How does a small helical protein grip a surface that is partly oily and partly charged? Exposed isoleucines, leucines and aromatic rings favor nonpolar cover, while nearby acidic side chains need water or a polar partner. That is the problem posed by our target, a DUF4919 domain-containing protein from Flavobacteriales.

The target: MDKSNSQEIIKITKQILSIDYTDMLAHKILRQTYKIIGDTENEAKYKTIQFGLLNSIVKKGDGKTCATAWPIIQIEEEYFILKMLDVKLQKQSIDNKGGLCDKMDVKTENGDQKTYYFETSRVFEGYKKLGIK

The starting design, a 93-residue minibinder: NFIRQFLRRFFRFLFRFFGGLNSDKLYDFLEILILLKTYRLKLLKKLKKAKNKEEFEEALEEFFKKFAIFFPPEDQEEFRKDVAEFFREEFEQ

This is the structural model for those sequences.
């Protein structure tokens, strides 16, 4: 990534945030792009927002059961979190025992098998509030 | 549950396709995100209002046409096959 590409990436990524300020991946892209061009103030700003958004989800459970699932407000968040955990998604399924959970069977870099749960009811409650029934 | 399953299949496909910031595909990924933020609600409303197989397929094709240009033909075919198989099972029961 060169300097001219970095400025264009910043411009486009800020356009994403103007539509959806809560997009964690957009904040990560800004943090990393500002790091590349040496803008430490903006790097720190977007790092704080990125991890604040991430922590608002992961502090609410350990993701190991549907009862302790990580609550998301957009479907793409579960894929972002799996990427932050550096795991490869092997199988995804629905677990409706006690909620609207997405069950994600993953493989770690070491080859270990793990399962993570995401609670999705807020996603569809949000769509209802926007008129999607 | 069609909307939930469709979104999960689409995002699994997207995240498999994209790498990190050093990827040549980063610009395409950013354009895809803009399109998603812009058209997601419109598509979801059309899918919810679909009353038959034809309307449902039309809404899905409209959605996919906006994104197809960012993917190699083999990835496009894989996604279309996956959605078609899921769609057939849901409407033929």
């Amino acid at each position: 990534m060169d300097k001219s590409n970095s400025q264009e990436i910043i411009k486009i990524t800020k356009q994403i945030l103007s539509i959806d300020y809560t997009d964690m991946l957009a904040h990560k892209i800004l943090r990393q792009t500002y790091k590349i061009i040496g803008d430490t103030e903006n790097e720190a700003k977007y790092k704080t927002i990125q991890f604040g958004l991430l922590n608002s989800i992961v502090k609410k459970g350990d993701g190991k059961t549907c009862a302790t699932a990580w609550p998301i407000i957009q479907i793409e968040e579960e894929y972002f979190i799996l990427k932050m955990l550096d795991v490869k998604l092997q199988k995804q399924s629905i677990d409706n025992k006690g909620g609207l959970c997405d069950k994600m069977d993953v493989k770690t870099e070491n080859g270990d098998q793990k399962t993570y749960y995401f609670e999705t009811s807020r996603v569809f409650e949000g769509y209802k509030k926007l008129g999607i029934k | 549950n069609f909307i939930r399953q469709f979104l999960r299949r689409f995002f699994r496909f997207l995240f498999r396709f994209f790498g990190g910031l050093n990827s040549d595909k980063l610009y395409d990924f950013l354009e895809i995100l803009i399109l998603l933020k812009t058209y997601r609600l419109k598509l979801l409303k059309k899918l919810k209002k679909a009353k038959n197989k034809e309307e449902f397929e039309e809404a899905l094709e409209e959605f996919f046409k906006k994104f197809a240009i960012f993917f190699p033909p083999e990835d496009q075919e894989e996604f279309r096959k996956d959605v078609a198989e899921f769609f057939r099972e849901e409407f033929e029961q």

All structures and binding effects here are computed rather than measured, and could be wrong. The binder meets the target mainly through its first two helices, and each variant mutates the running best, initially the starting design.

Does the variant with R to Y at position 4 and R to K at position 40 bind more tightly than the running best?

Prediction: No, binding is essentially unchanged. In helix 1, Y4 swaps arginine's salt bridge to target D102 for a hydrogen bond and still covers target I94 and F124. In helix 2, K40 keeps the salt bridge to target E76. Both are plausible stand-ins, but neither is carried forward.

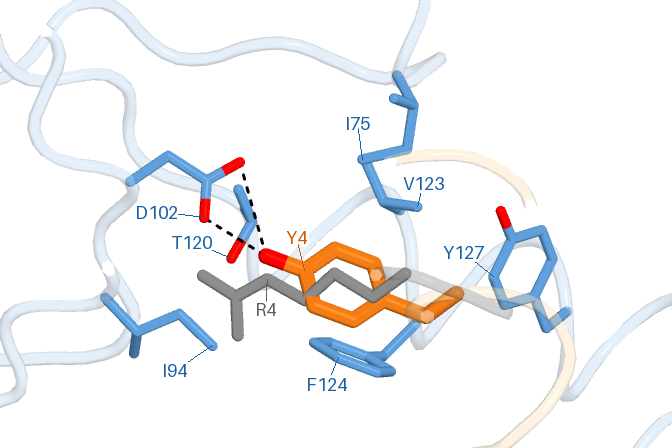
R to Y at position 4 (old side chain gray, new orange), with target residues including I94, D102 and F124 in blue. Here and below, any dashes link polar atoms that lie close in one sampled model; the discussion ignores those that don't recur across predictions.

Does Y to H at position 27, with K to E at position 37, outperform the running best at binding?

Prediction: No, it underperforms badly, and no reliable bound arrangement emerges. In helix 2, Y27 originally rests on target E8, I9 and I12, while K37 forms salt bridges with target D20, D23 and E76. Glutamate would probably repel those acids, though either mutation could contribute.

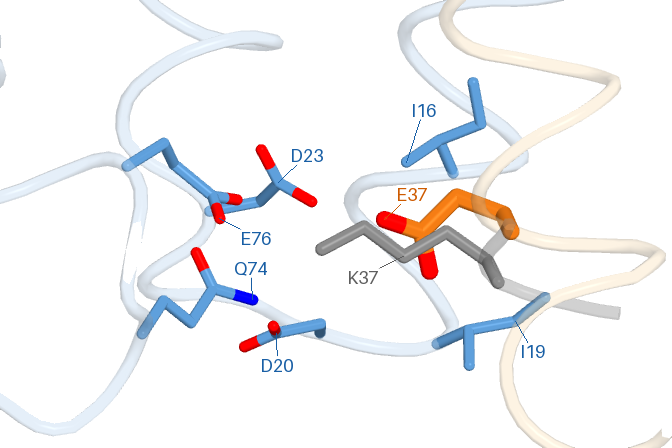
K to E at position 37, beside target D20, D23 and E76.

How would binding shift if the binder took on F to W at position 15 and Y to H at position 27?

Prediction: It would probably not shift. W15, in helix 1, keeps target Y79 and trades L25 for K83. The smaller H27 still covers target I9 and I12. Its tolerance here points suspicion at position 37 in the previous variant.

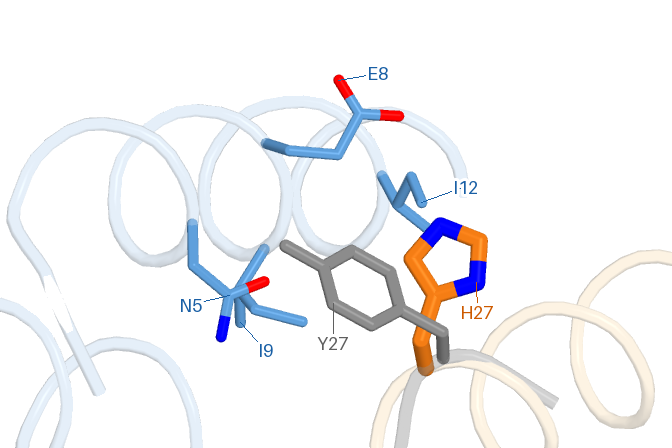
Y to H at position 27, beside target E8, I9 and I12.

Does R to K at position 40 alone bind more tightly?

Prediction: No, binding stays about the same. Lysine preserves the hydrogen bond to target Q74 and the salt bridge to E76, so either positive side chain seems adequate.

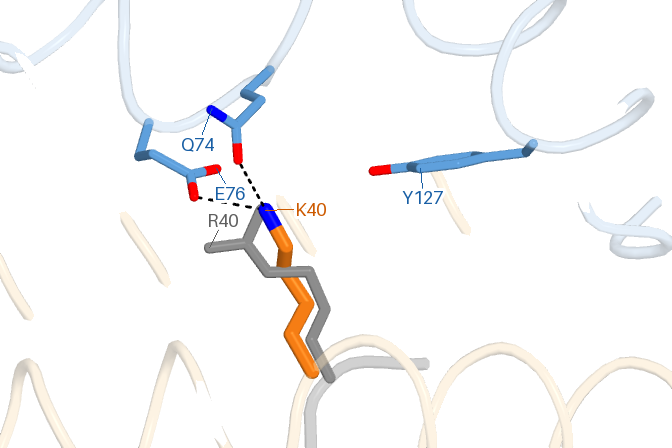
R to K at position 40, beside target Q74 and E76.

Does R to A at position 9, with K to E at position 37, outperform the running best?

Prediction: No, it falls far behind, with no dependable placement on the target. R9, in helix 1, only grazes target Q92, so reversing the charge beside the target's acidic cluster is again the likelier cause.

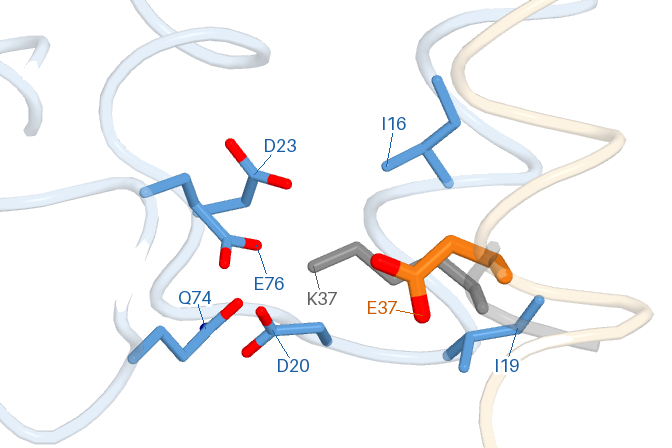
K to E at position 37, near target I19, D20, D23 and E76.

How would binding shift with I to R at position 34?

Prediction: It would probably strengthen. Like isoleucine, this helix 2 arginine lies against target Q15 and I16. Nearby, binder L30 gains target I29 and binder K37 gains target I16. Arginine's carbon stem and charged tip may suit this half-polar spot, although it forms no new salt bridge. The variant becomes the running best.

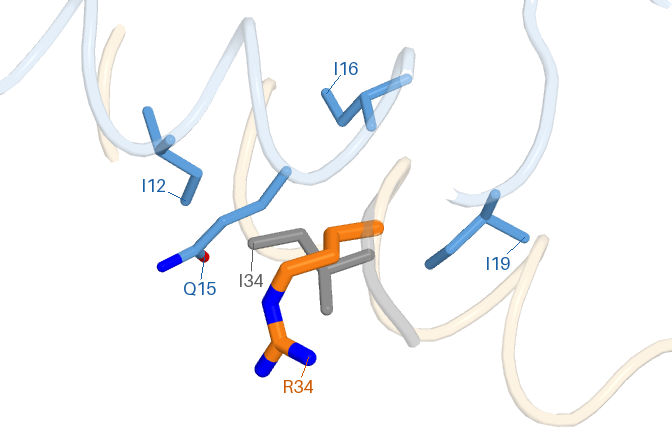
I to R at position 34, beside target Q15 and I16.

Does I to Y at position 3 bind more tightly than the new running best?

Prediction: No, binding is essentially unchanged. I3, early in helix 1, skims target F124 and I132. The larger tyrosine reaches target Y127, but binder R8 and R12 loosen around target Q92, perhaps cancelling the gain.

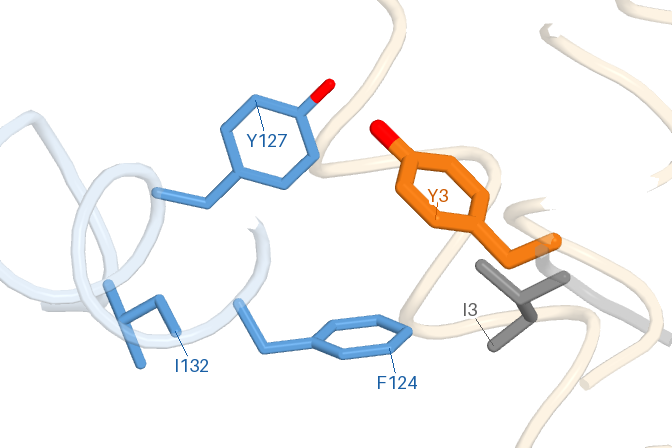
I to Y at position 3, near target F124, Y127 and I132.

Does L to M at position 7 outperform the running best?

Prediction: No, they perform alike. L7 sits against target I75 and Y127, which the more flexible methionine only brushes. Close packing at this helix 1 position appears dispensable.

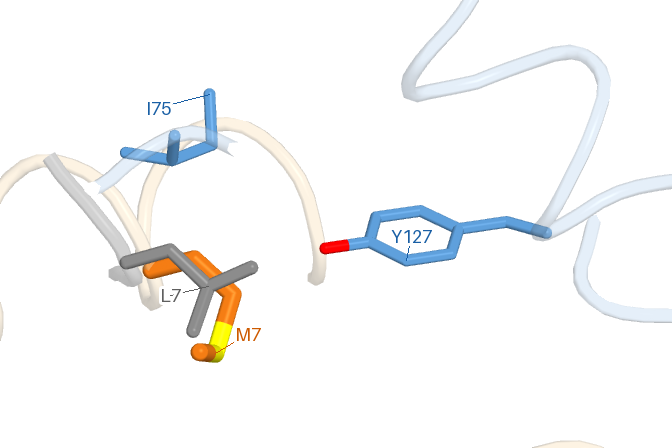
L to M at position 7, beside target I75 and Y127.

How would binding shift with R to H at position 9 and F to L at position 29?

Prediction: It would likely weaken sharply. Position 9 still hardly meets target Q92, and position 29, in helix 2, still contacts target L25. Binder E31 and R34 lose target I12 and Q15, respectively, but such modest changes do not explain the size of the drop.

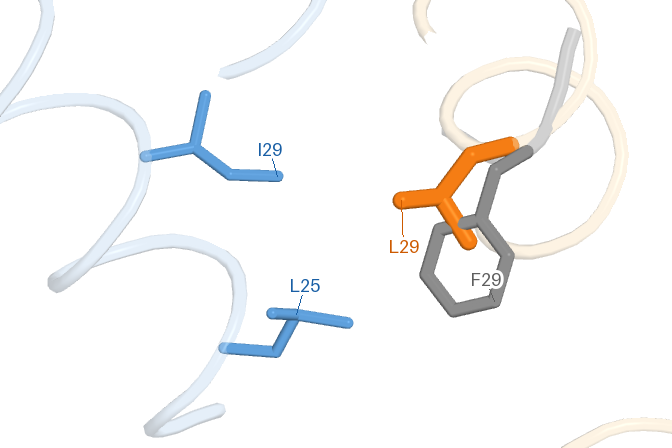
F to L at position 29, near target L25 and I29.

Does R to M at position 12, with K to V at position 37, bind more tightly?

Prediction: No; binding is much weaker, and the complex cannot be modelled with confidence. R12, in helix 1, normally lies across target Y79, L89 and Q92 and hydrogen-bonds to the Q90 backbone. Methionine cannot donate that bond, and valine cannot replace K37's salt bridges. Either loss could matter.

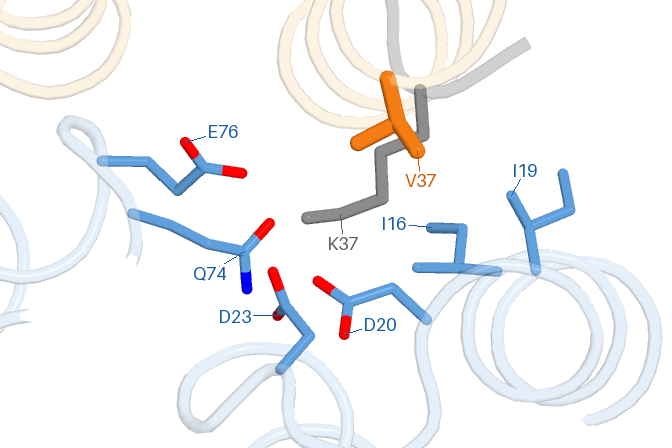
K to V at position 37, overlaid on the earlier design's pose, near target D20, D23 and E76.

Does R to S at position 12, with F to Y at position 18, outperform the running best?

Prediction: No, it underperforms. Serine is too short for firm contact with target Y79, L89 and Q92, and loses the Q90 backbone bond. Y18, late in helix 1, keeps target L25 but releases I29. Reduced coverage at either position may be responsible.

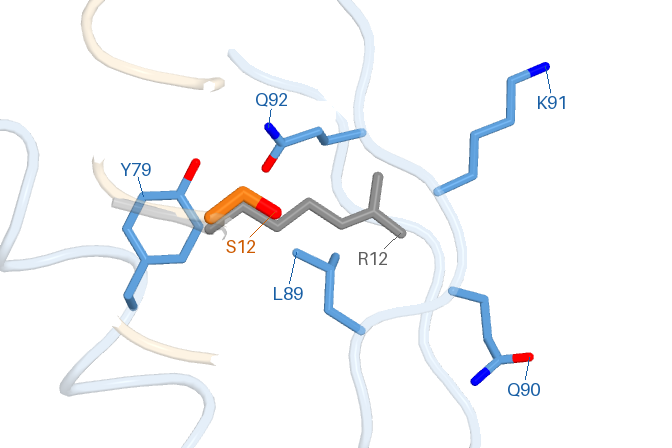
R to S at position 12, near target Y79, L89, Q90 and Q92.

How would binding shift with R to H at position 8 and Y to V at position 27?

Prediction: It would probably not shift. In helix 1, H8 gives up arginine's salt bridge to target D102, but hydrogen-bonds to D102 and Y79 and reaches I75. V27 keeps target E8 while losing I9 and I12. A gain and a loss may be offsetting each other.

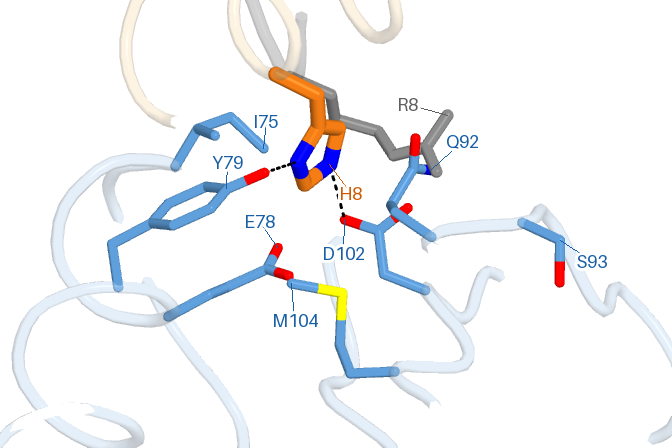
R to H at position 8, among target I75, Y79, Q92 and D102.

Does R to H at position 8, with L to H at position 44, bind more tightly?

Prediction: Yes, it binds more tightly. H8 again hydrogen-bonds to target Y79 and D102, and nestles against I75 and M104; a compact polar ring plausibly suits this mixed pocket. In helix 2, position 44 moves from target Y127 and I132 to F124. Neither mutation is tested alone, and both enter the running best.

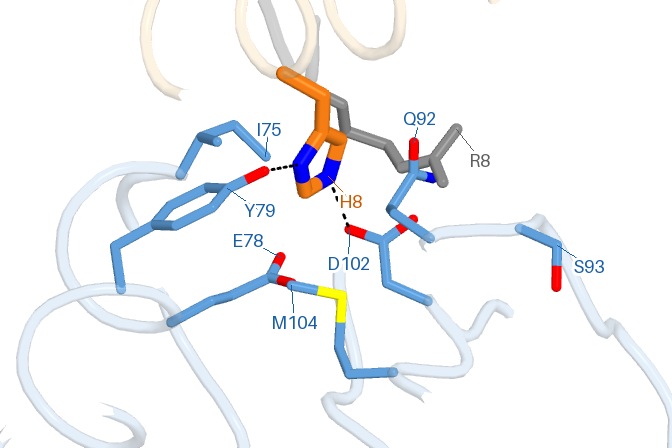
R to H at position 8, among target I75, Y79, D102 and M104.

Does L to V at position 36, with R to M at position 40, outperform this running best?

Prediction: No, it does far worse, with no convincing docked structure. L36, in helix 2, scarcely reaches target E76, whereas R40 forms a salt bridge with it and hydrogen-bonds to Q74 and Y127. Since lysine is tolerated at 40, lost charge is a reasonable suspect, though V36 could also disturb the helix.

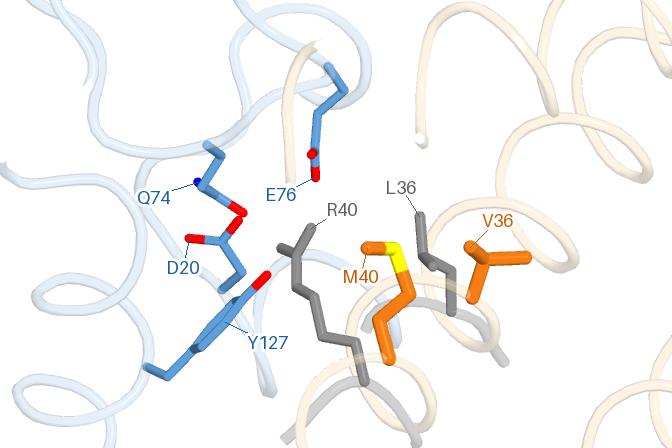
R to M at position 40 and L to V at position 36, overlaid on the earlier design's pose, near target Q74, E76 and Y127.

How would binding shift with L to R at position 36 and H to V at position 44?

Prediction: It would likely weaken greatly, and the binder's placement becomes uncertain. Valine has less reach than the histidine that meets target F124. Position 36 has little target contact, so arginine might instead upset the binder's own packing. The cause remains unresolved.

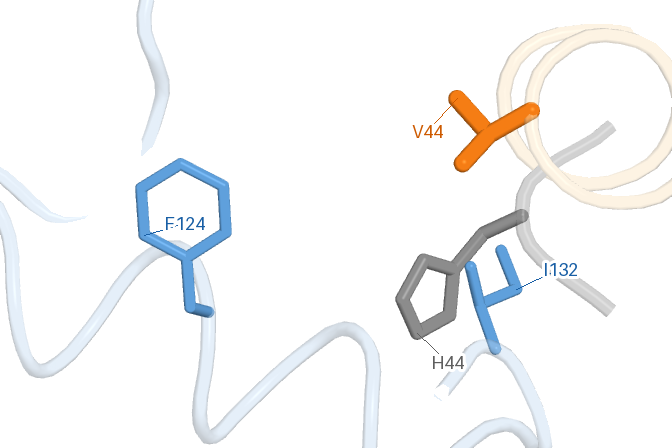
H to V at position 44, near target F124 and I132.

Does R to S at position 4, with K to Y at position 37, bind more tightly?

Prediction: No; binding is far weaker, without a trustworthy model of the complex. The pair removes positive partners for target D102 and for the D20, D23 and E76 cluster. Every variant replacing K37 fares badly, though each also carries another mutation.

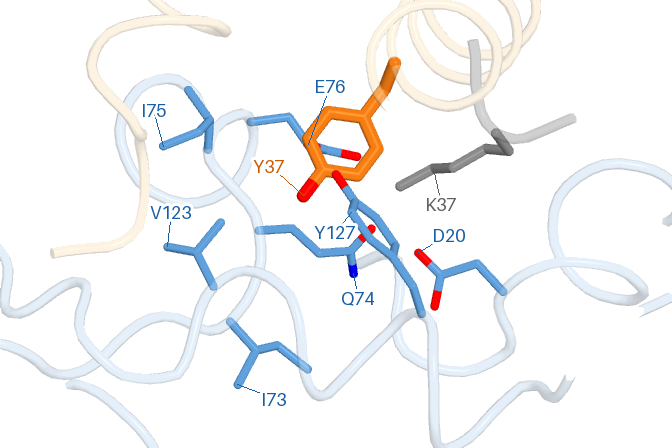
K to Y at position 37, overlaid on the earlier design's pose, near target D20, Q74 and E76.

Does F to K at position 15, with L to Y at position 21, outperform the running best?

Prediction: No, it underperforms by a wide margin. F15 rests on target Y79, which lysine hardly reaches. Position 21, in the loop between the helices, stays peripheral, shifting from target L25 to I29. With tryptophan tolerated at 15, losing the ring is a plausible explanation.

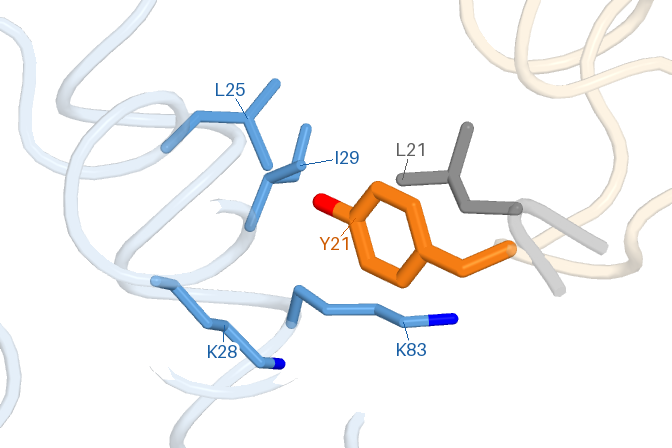
L to Y at position 21, near target L25 and I29.

How would binding shift with L to T at position 30?

Prediction: It would likely weaken substantially. From helix 2, leucine spans target I9, I12, I16 and I29, while threonine reaches only I9 and I12. This lone mutation suggests that a short, polar side chain leaves the oily patch poorly covered.

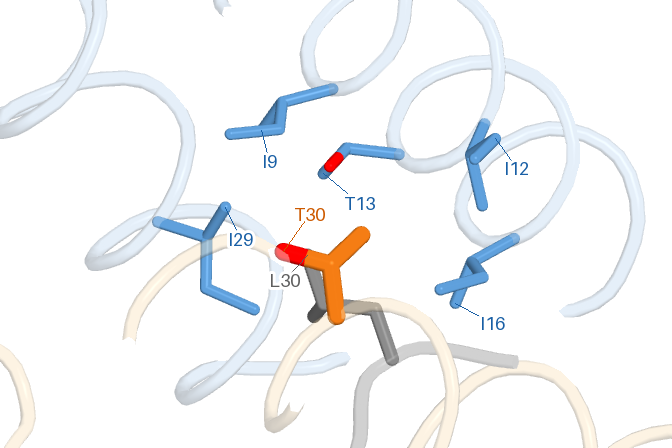
L to T at position 30, among target I9, I12, I16 and I29.

Does F to L at position 18, with G to Y at position 19, bind more tightly?

Prediction: Yes, it binds more tightly. Neither position holds a steady target contact beforehand, and L18 still has none. Y19, however, lays its ring against target L25, Y79 and K83. The pose also shifts: binder R4 leaves target I94 and D102 for Y127 and K128. Added aromatic cover may help, but it cannot be separated from L18 or the rearrangement. Both mutations are kept.

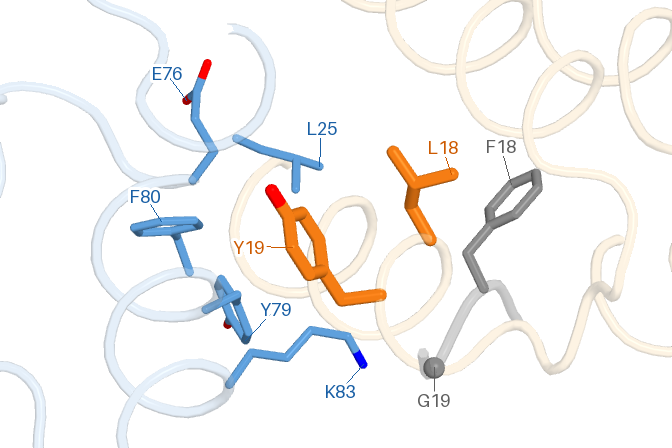
G to Y at position 19 and F to L at position 18, with the old binder overlaid on the new pose, near target L25, Y79 and K83.

That variant is the overall best, predicted to bind far better than the start, with a confidently modelled interface. It carries H8, L18, Y19, R34 and H44.

Its sequence: NFIRQFLHRFFRFLFRFLYGLNSDKLYDFLEILRLLKTYRLKLHKKLKKAKNKEEFEEALEEFFKKFAIFFPPEDQEEFRKDVAEFFREEFEQ

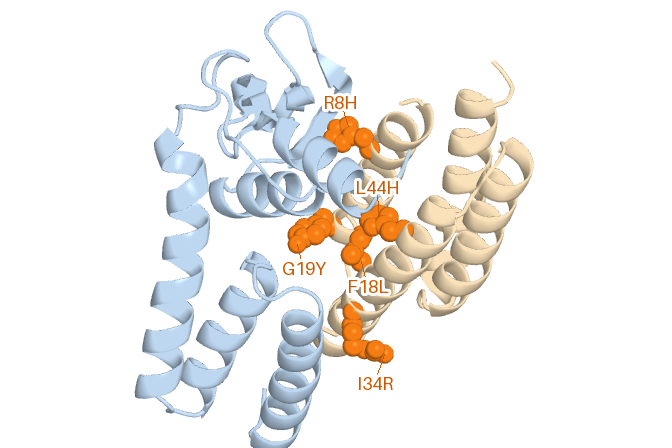
The final complex, target pale blue and binder pale orange, with side chains that differ from the start as orange spheres.

So what does this target want? Along helix 2, the predictions favor a sizeable nonpolar side chain, binder L30, over the target's isoleucine patch, flanked by R34 against target Q15 and I16. They also favor positive charge at binder position 37, facing target D20, D23 and E76, and at 40, facing E76, although that evidence comes mostly from paired mutations. Binder H44 covers target Y127, L130 and I132.

Along helix 1, the final model favors rings at binder positions 15 and 19 around target Y79, and polar partners for the target's strands. Binder H8 hydrogen-bonds to target D102, binder R12 forms salt bridges with target E78 and D102, and binder R16 takes over the bond to the target's Q90 backbone.

The predictions argue against a small polar residue at binder position 30 and, less directly, against removing the charge at 37 or 40, shortening 12 or losing the ring at 15. Positions 3, 7 and 27 look more forgiving, at least in the earlier pose.